# Reading a minibinder's interface with an SCP2 domain-containing protein

Our target was an SCP2 domain-containing protein from Bacillaceae.

Target sequence, possibly a single domain of the protein: MRESIELFANEVGGKAHILQLIKKLDLCLKLESEKEEVYLVFKGGRVELLTSNLNSQFQITIKGSEASIAGLLKGEFKLRQGLRWGYYTVEDGPFRDLLVLESIFYLARPLSA

Starting minibinder: QSRIAKLKGKKVTKEQLYKEVYRLGKLLKKAFGLSDANVQDWVNILIDTVNEADEDSHDEMQFAVEMLDIFEFIL

Structure prediction before any mutation:
């Protein structure tokens, strides 16, 4: 799961249009797998990984297998497609923020073209 | 100030929102130097948002307006 997060962070850093979407977020996303839980904090136009000590209110939880969450982070499918396929559940969170996250993850996919 | 923000609170149709999506696609392509394939990915996300709204539901249509407004604001 952390390797997929690092790939996501690297891909986002190279795409100015995705960084503009990130500027619209002020939220903490909890990613919960069978092995660990981690937090992506979107604040101040940046994304930051936190592992266990979170004082901020988180707004969205995505719970699923490590492989399913990795696929989401790599943009292999849209967030709502994975939800329809039962790859993970989404708990809490404004639907507007979910759609912005969906756009960010899908656009950040590591395609050379 | 923004064109999409002026639609908030007003009755809108899917035809109006599709036209706004394609207008935004052209502006975003120019502003960020996107390829045709990359701008189509943005357009498809917004088209899907409009398609999923119930046109008879004011709240769902206004949600789609909010999404378009977010994308317009990054210009």
């Amino acid at each position: 799961m952390r390797e997929s997060i690092e790939l996501f962070a690297n891909e986002v850093g190279g795409k100015a249009h995705i960084l503009q979407l990130i500027k619209k977020l002020d939220l903490c996303l909890k990613l919960e797998s069978e092995k660990e839980e981690v937090y992506l904090v979107f604040k101040g136009g940046r994304v930051e990984l936190l592992t266990s000590n979170l004082n901020s209110q988180f707004q969205i939880t995505i719970k699923g297998s490590e492989a399913s969450i990795a696929g989401l982070l790599k943009g292999e499918f849209k967030l709502r497609q994975g939800l329809r396929w039962g790859y993970y559940t989404v708990e809490d969170g404004p639907f507007r923020d979910l759609l912005v996250l969906e756009s960010i993850f899908y656009l950040a996919r590591p395609l050379s073209a | 100030q923004s064109r999409i923000a002026k639609l908030k609170g007003k009755k809108v149709t899917k035809e109006q929102l599709y036209k706004e999506v394609y207008r935004l696609g052209k502006l975003l392509k120019k502003a960020f130097g996107l390829s045709d394939a990359n701008v189509q990915d943005w357009v498809n996300i917004l088209i899907d948002t409009v398609n999923e709204a119930d046109e008879d539901s004011h709240d769902e249509m206004q949600f789609a307006v909010e999404m378009l407004d977010i994308f317009e604001f990054i210009l």

Every structure and every outcome here was an in silico prediction, with nothing measured at the bench.

## The binder's helices 3 and 4 and a neighbouring loop

We began with p.Leu34Gly, in the binder loop leading into helix 3, and it underperformed the starting design in silico. Neither version could be placed reliably on the target, so contacts offered no explanation. Glycine may have loosened the loop, but that was only a guess. The starting sequence remained our working design, the best so far and the basis for the next edit.

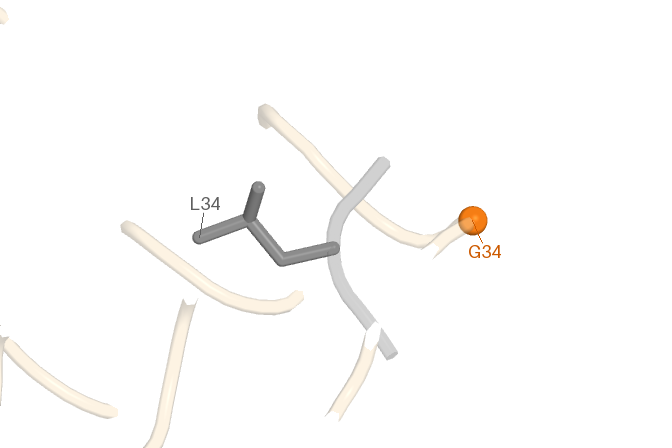
Close-up of p.Leu34Gly, with the old binder laid onto the new pose, the old side chain gray and the new one orange; target residues, blue elsewhere, were too distant to draw. Only one of the repeated predictions is pictured each time, with dashes for its possible hydrogen bonds; only those that persist from model to model count as bonds in the text.

Next came p.Ile70Asp, on binder helix 4, which ran about level with the working design and was not kept. Trading a branched hydrocarbon for a carboxylate was a big chemical change, but with the binding mode uncertain on both sides, it told us little about this position.

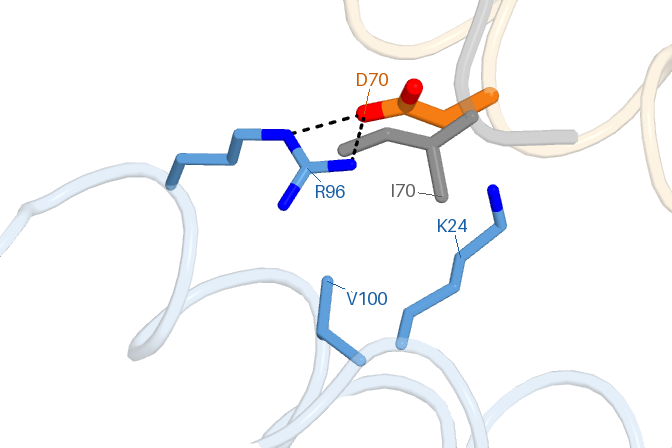
The p.Ile70Asp edit, with target Lys24, Arg96 and Val100.

On helix 3, p.Ile45Phe outperformed the working design in silico by a wide margin. The binder now had a well-defined placement, with Phe45 resting against target Lys78, Ser103, Tyr106 and Leu107. The likely reading was that a broad, flat ring covered this patch as the smaller isoleucine could not, giving the helix an anchor. This edit was carried forward.

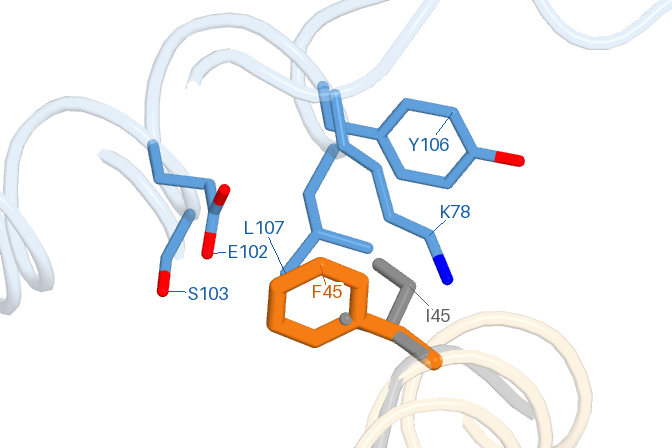
The p.Ile45Phe edit, with the old binder laid onto the new pose, among target Lys78, Glu102, Ser103, Tyr106 and Leu107.

One turn back along that helix, p.Asp41Glu underperformed in silico. Binder Asp41 had formed a salt bridge with target Arg109 and leaned on Leu111. Glutamate did both and also reached target Leu107, so the contacts did not account for the decline. Perhaps the longer, more flexible side chain cost more to hold in place. Asp41 stayed.

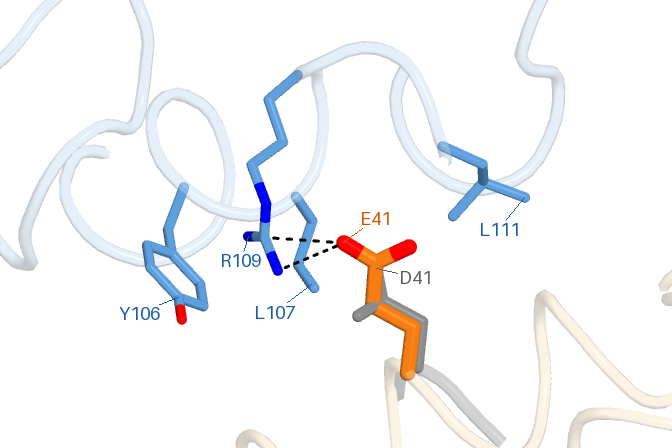
The p.Asp41Glu edit beside target Tyr106, Leu107, Arg109 and Leu111.

With p.Asp69Trp, on helix 4, the variant heavily underperformed the working design in silico. The aspartate had paired with the positive charge of target Arg96, whereas the bulky, neutral tryptophan only grazed it. The effects also spread: binder Phe32 and Trp42 lost contacts with target His17, and binder Asp48 lost its salt bridge to target Lys78. New contacts from binder Asp41, Glu52 and Phe63 apparently could not compensate, and the edit was dropped.

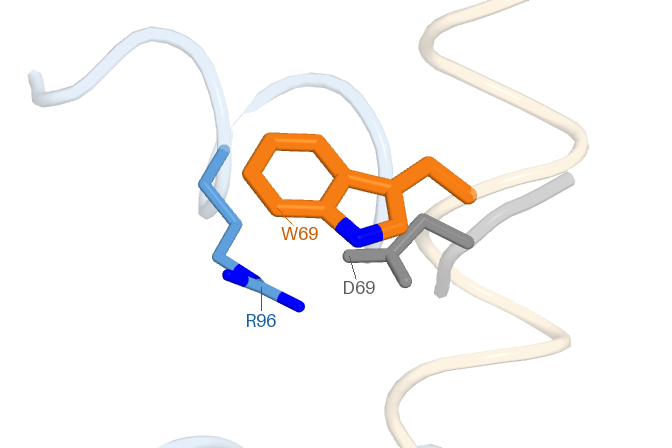
The p.Asp69Trp edit, shown with target Arg96.

Near the binder's C-terminus, p.Ile74Leu made little difference in silico. Both isomers lay against target Gln20, Leu21 and Lys24, suggesting that either hydrocarbon shape would serve. Binder Asp41 came away from target Leu111, and binder Trp42 lost its hydrogen bond to target His17, at no evident cost. The working design kept Ile74.

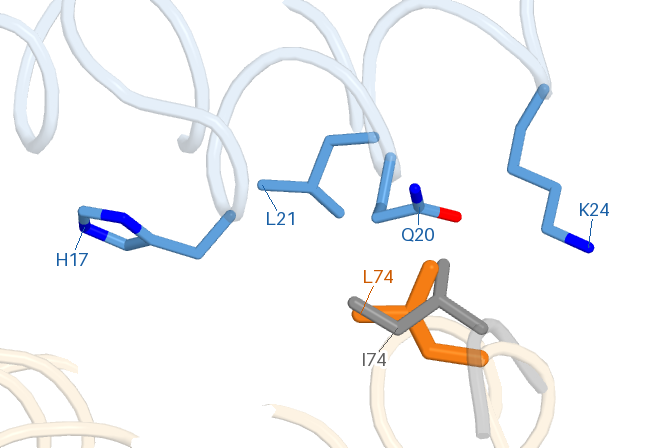
The p.Ile74Leu edit among target His17, Gln20, Leu21 and Lys24.

The next step, p.Phe45Met on helix 3, underperformed sharply in silico. Where the ring had engaged target Lys78, Ser103, Tyr106 and Leu107, methionine left the whole binder without a dependable placement. Methionine and isoleucine are both hydrophobic, so greasiness alone seemed insufficient here, and the ring's size and rigidity probably mattered. Phe45 was retained.

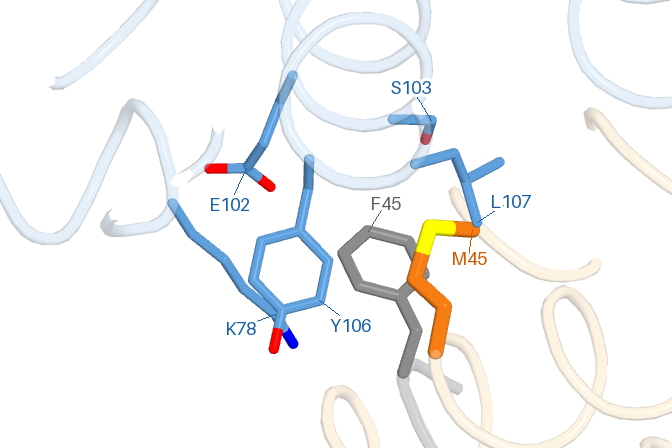
The p.Phe45Met edit, with target Lys78, Glu102, Ser103, Tyr106 and Leu107.

## Helix 4 and the target's charged side chains

In the middle of helix 4, p.Met67Asp greatly underperformed the working design in silico. Binder Met67 had rested on target Leu99. Aspartate gained a salt bridge to target Arg80, but it also brought its negative charge close to target Glu102. Contacts shifted elsewhere too, including loss of the bridge between binder Asp48 and target Lys78. Repulsion, along with the cost of stripping water from a carboxylate, plausibly outweighed the new pairing. Met67 stayed.

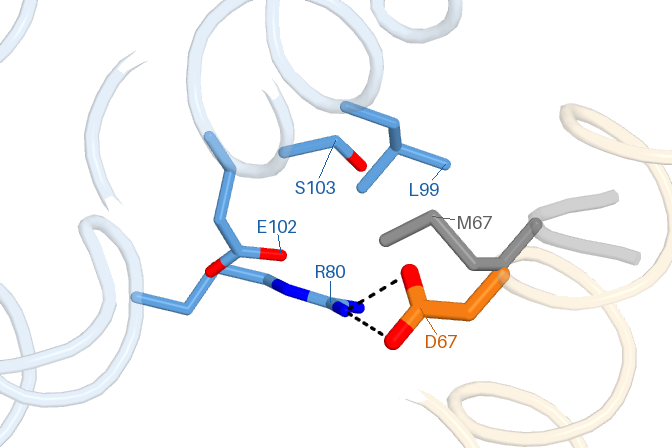
The p.Met67Asp edit near target Arg80, Leu99, Glu102 and Ser103.

Farther along the helix, p.Phe73Tyr performed much like the working design and was set aside. Either ring lay against target Lys24, and the added hydroxyl found no steady partner of its own.

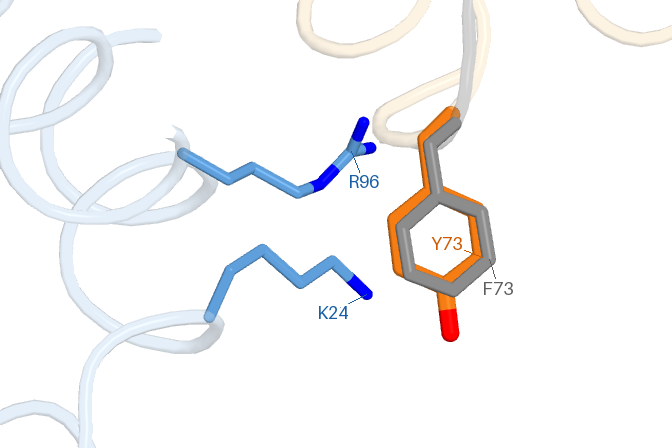
The p.Phe73Tyr edit, with target Lys24 and Arg96.

At the same position, p.Phe73Asp outperformed the working design in silico. Aspartate preserved the packing against target Lys24 and added salt bridges to both Lys24 and Arg96. Over on helix 3, binder Glu52 also gained a bridge to target Arg84. We could infer that this basic patch suited a carboxylate better than a ring, and unlike Asp67, this aspartate showed no close approach to a like charge on the target. Asp73 joined Phe45 in the working design.

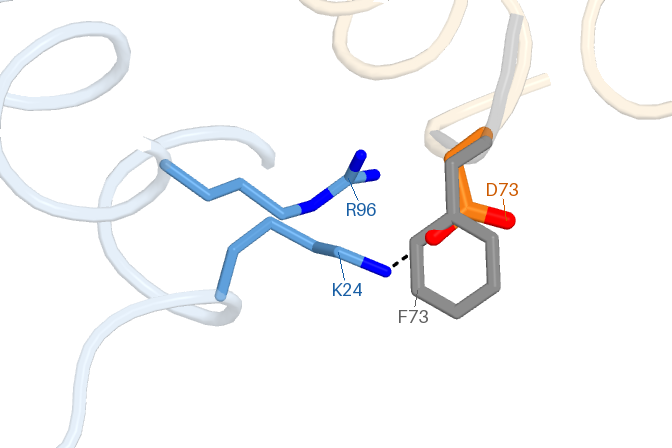
The p.Phe73Asp edit, with target Lys24 and Arg96.

Against that updated design, p.Met67Gly came out roughly even in silico. Glycine scarcely reached target Leu99, on which methionine had packed. Binder Ile70 and Ile74 picked up target Leu21 and His17, respectively, while binder Trp42 let go of target His17 and Leu107. Since the side chain at 67 appeared dispensable, the earlier penalty probably came from introducing aspartate more than from removing methionine. The glycine was not carried forward.

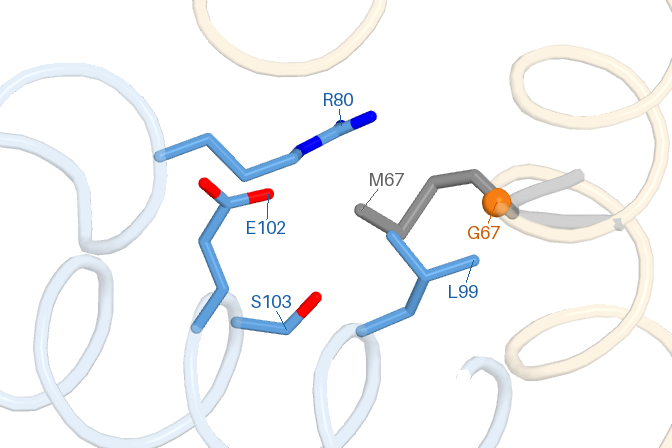
The p.Met67Gly edit near target Arg80, Leu99, Glu102 and Ser103.

## The middle of helix 3

The step to p.Phe45Glu underperformed in silico, and by a long way. In this working design, the ring touched target Lys78, Glu102, Ser103, Tyr106 and Leu107. Glutamate hydrogen-bonded to Ser103 and still met Tyr106 and Leu107, but no longer packed against Lys78 or Glu102, and the contacts around target His17 were reshuffled. A hydrogen bond was seemingly poor compensation for losing the ring and putting a charge on a partly nonpolar surface. Phe45 remained.

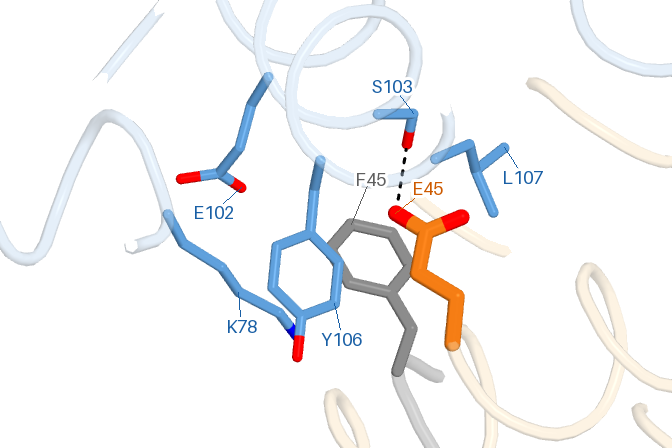
The p.Phe45Glu edit among target Lys78, Glu102, Ser103, Tyr106 and Leu107.

About a turn away, p.Trp42Met outperformed the working design in silico. Tryptophan had hydrogen-bonded to target His17 and packed against both His17 and Leu107, while methionine merely brushed them. Meanwhile, binder Asp73 gained a backbone hydrogen bond with target Lys24, and binder Ile74 settled against His17. The local contacts alone did not explain the gain, though a slimmer, more flexible side chain may have let the end of helix 4 seat better. Met42 was carried forward.

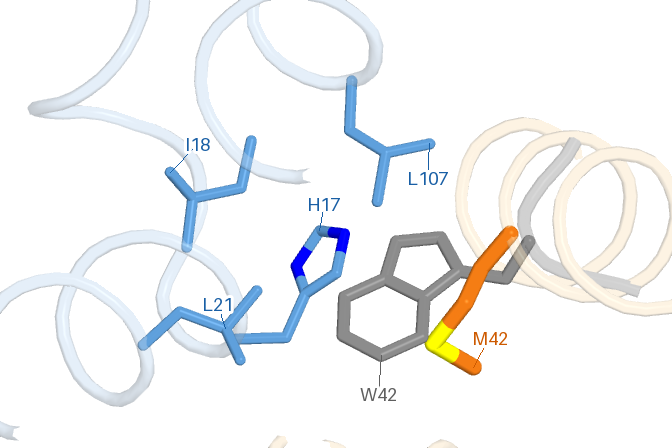
The p.Trp42Met edit, with target His17, Ile18, Leu21 and Leu107.

## Around the rim of the interface

In a loop near the binder's N-terminus, p.Lys8His left the predicted performance about where it was. Lys8 had sat close to target Arg96, positive beside positive, and histidine made no lasting contact with the target. Removing that apparent repulsion may have mattered little because a lysine on a loop can often swing into solvent. Lys8 stayed.

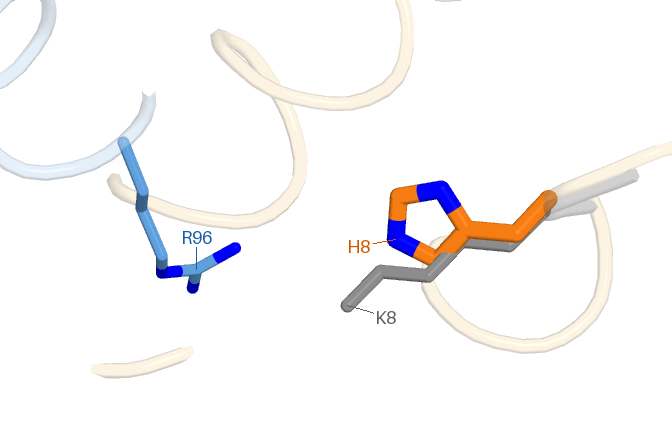
The p.Lys8His edit, shown with target Arg96.

At the start of helix 3, p.Asn38His roughly matched the working design in silico. Asparagine had touched target His17, whereas histidine lay against target Lys15 and Leu111, and the bridge from binder Glu52 to target Arg84 disappeared. The gains and losses may simply have cancelled. This edit was not adopted.

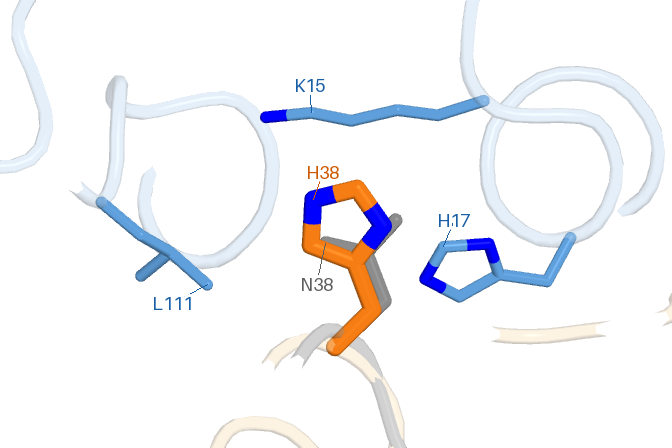
The p.Asn38His edit beside target Lys15, His17 and Leu111.

At the far end of helix 4, p.Asp73Pro underperformed in silico. The salt bridges to target Lys24 and Arg96 vanished, as did the backbone hydrogen bond, leaving proline in only glancing contact with Lys24. Binder Ile74 also lost Lys24, although binder Asp69 gained a backbone hydrogen bond with Arg96. The result fitted a preference for negative charge at position 73, but proline also disturbs helices, and this step could not separate those effects. Asp73 was kept.

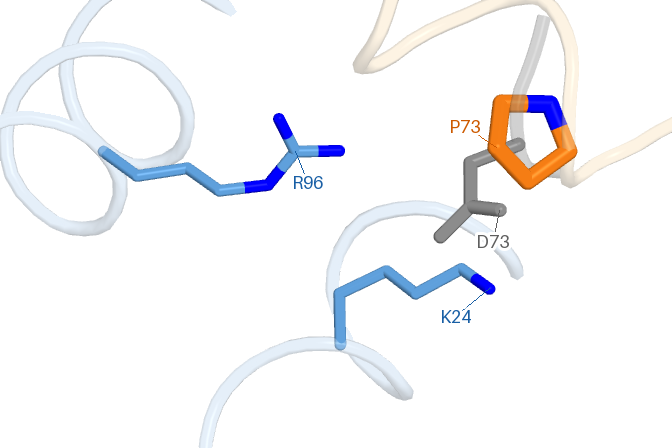
The p.Asp73Pro edit, with target Lys24 and Arg96.

Toward the other end of that helix, p.Phe63Gln performed on a par with the working design. Glutamine lay against target Phe95 just as phenylalanine had, so pairing aromatic rings seemed unnecessary at this spot. The working design retained Phe63.

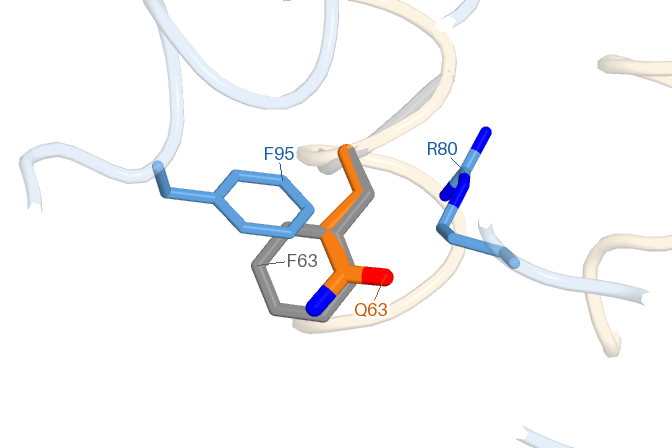
The p.Phe63Gln edit near target Arg80 and Phe95.

On helix 2, p.Phe32Leu brought no appreciable change in silico. Leucine preserved the ring's contacts with target Ala16, His17 and Gln20, which suggested that a smaller hydrophobic side chain could cover the same patch. Phe32 stayed in place.

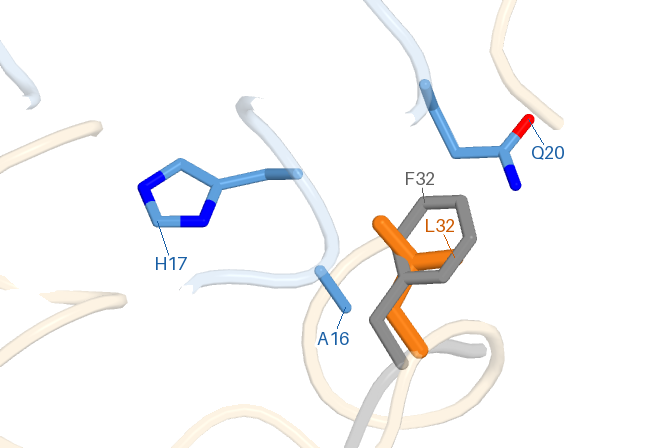
The p.Phe32Leu edit, with target Ala16, His17 and Gln20.

## The interface as a whole

The best design of the series carried p.Trp42Met/p.Ile45Phe/p.Phe73Asp. It far outperformed the starting design in silico, and its interface was predicted with confidence.

Its sequence was: QSRIAKLKGKKVTKEQLYKEVYRLGKLLKKAFGLSDANVQDMVNFLIDTVNEADEDSHDEMQFAVEMLDIFEDIL

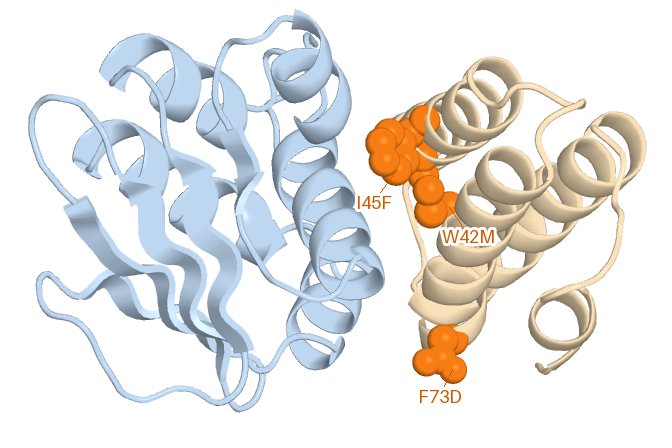
The whole final complex, with the target pale blue, the binder pale orange and the side chains changed by p.Trp42Met/p.Ile45Phe/p.Phe73Asp as orange spheres.

So what did this target want from a binder? Above all, the predictions favored an aromatic ring at binder position 45, against target Lys78, Glu102, Ser103, Tyr106 and Leu107. Isoleucine, methionine and glutamate all fell far short of phenylalanine. Alongside it, binder Ile70, Phe71 and Ile74 formed a hydrophobic face over target Leu21, Leu99, Val100 and Leu107. That face's importance was inferred from the modelled structure, since position 71 was never edited and position 70 only before the binder had a reliable placement.

Around this centre, the predictions favored acidic side chains facing the target's basic ones. Aspartate was the best residue tried at binder position 73, opposite target Lys24 and Arg96, at 69, opposite Arg96, and at 41, opposite Arg109. Binder Asp48 and Glu52 added modelled bridges to target Lys78, with Glu52 also reaching Arg84. At binder position 42, lightly touching methionine was preferred to tryptophan, while positions 8, 32, 38, 63 and 74 tolerated the substitutions tried.

The changes to avoid, by these predictions, were losing the ring at binder position 45, placing aspartate at 67 beside target Glu102, replacing Asp69 with tryptophan, lengthening Asp41 to glutamate, and putting proline at 73 or glycine at 34. An extra contact did not by itself improve predicted binding: the favored side chains appeared to suit both the shape and the charge of their surroundings.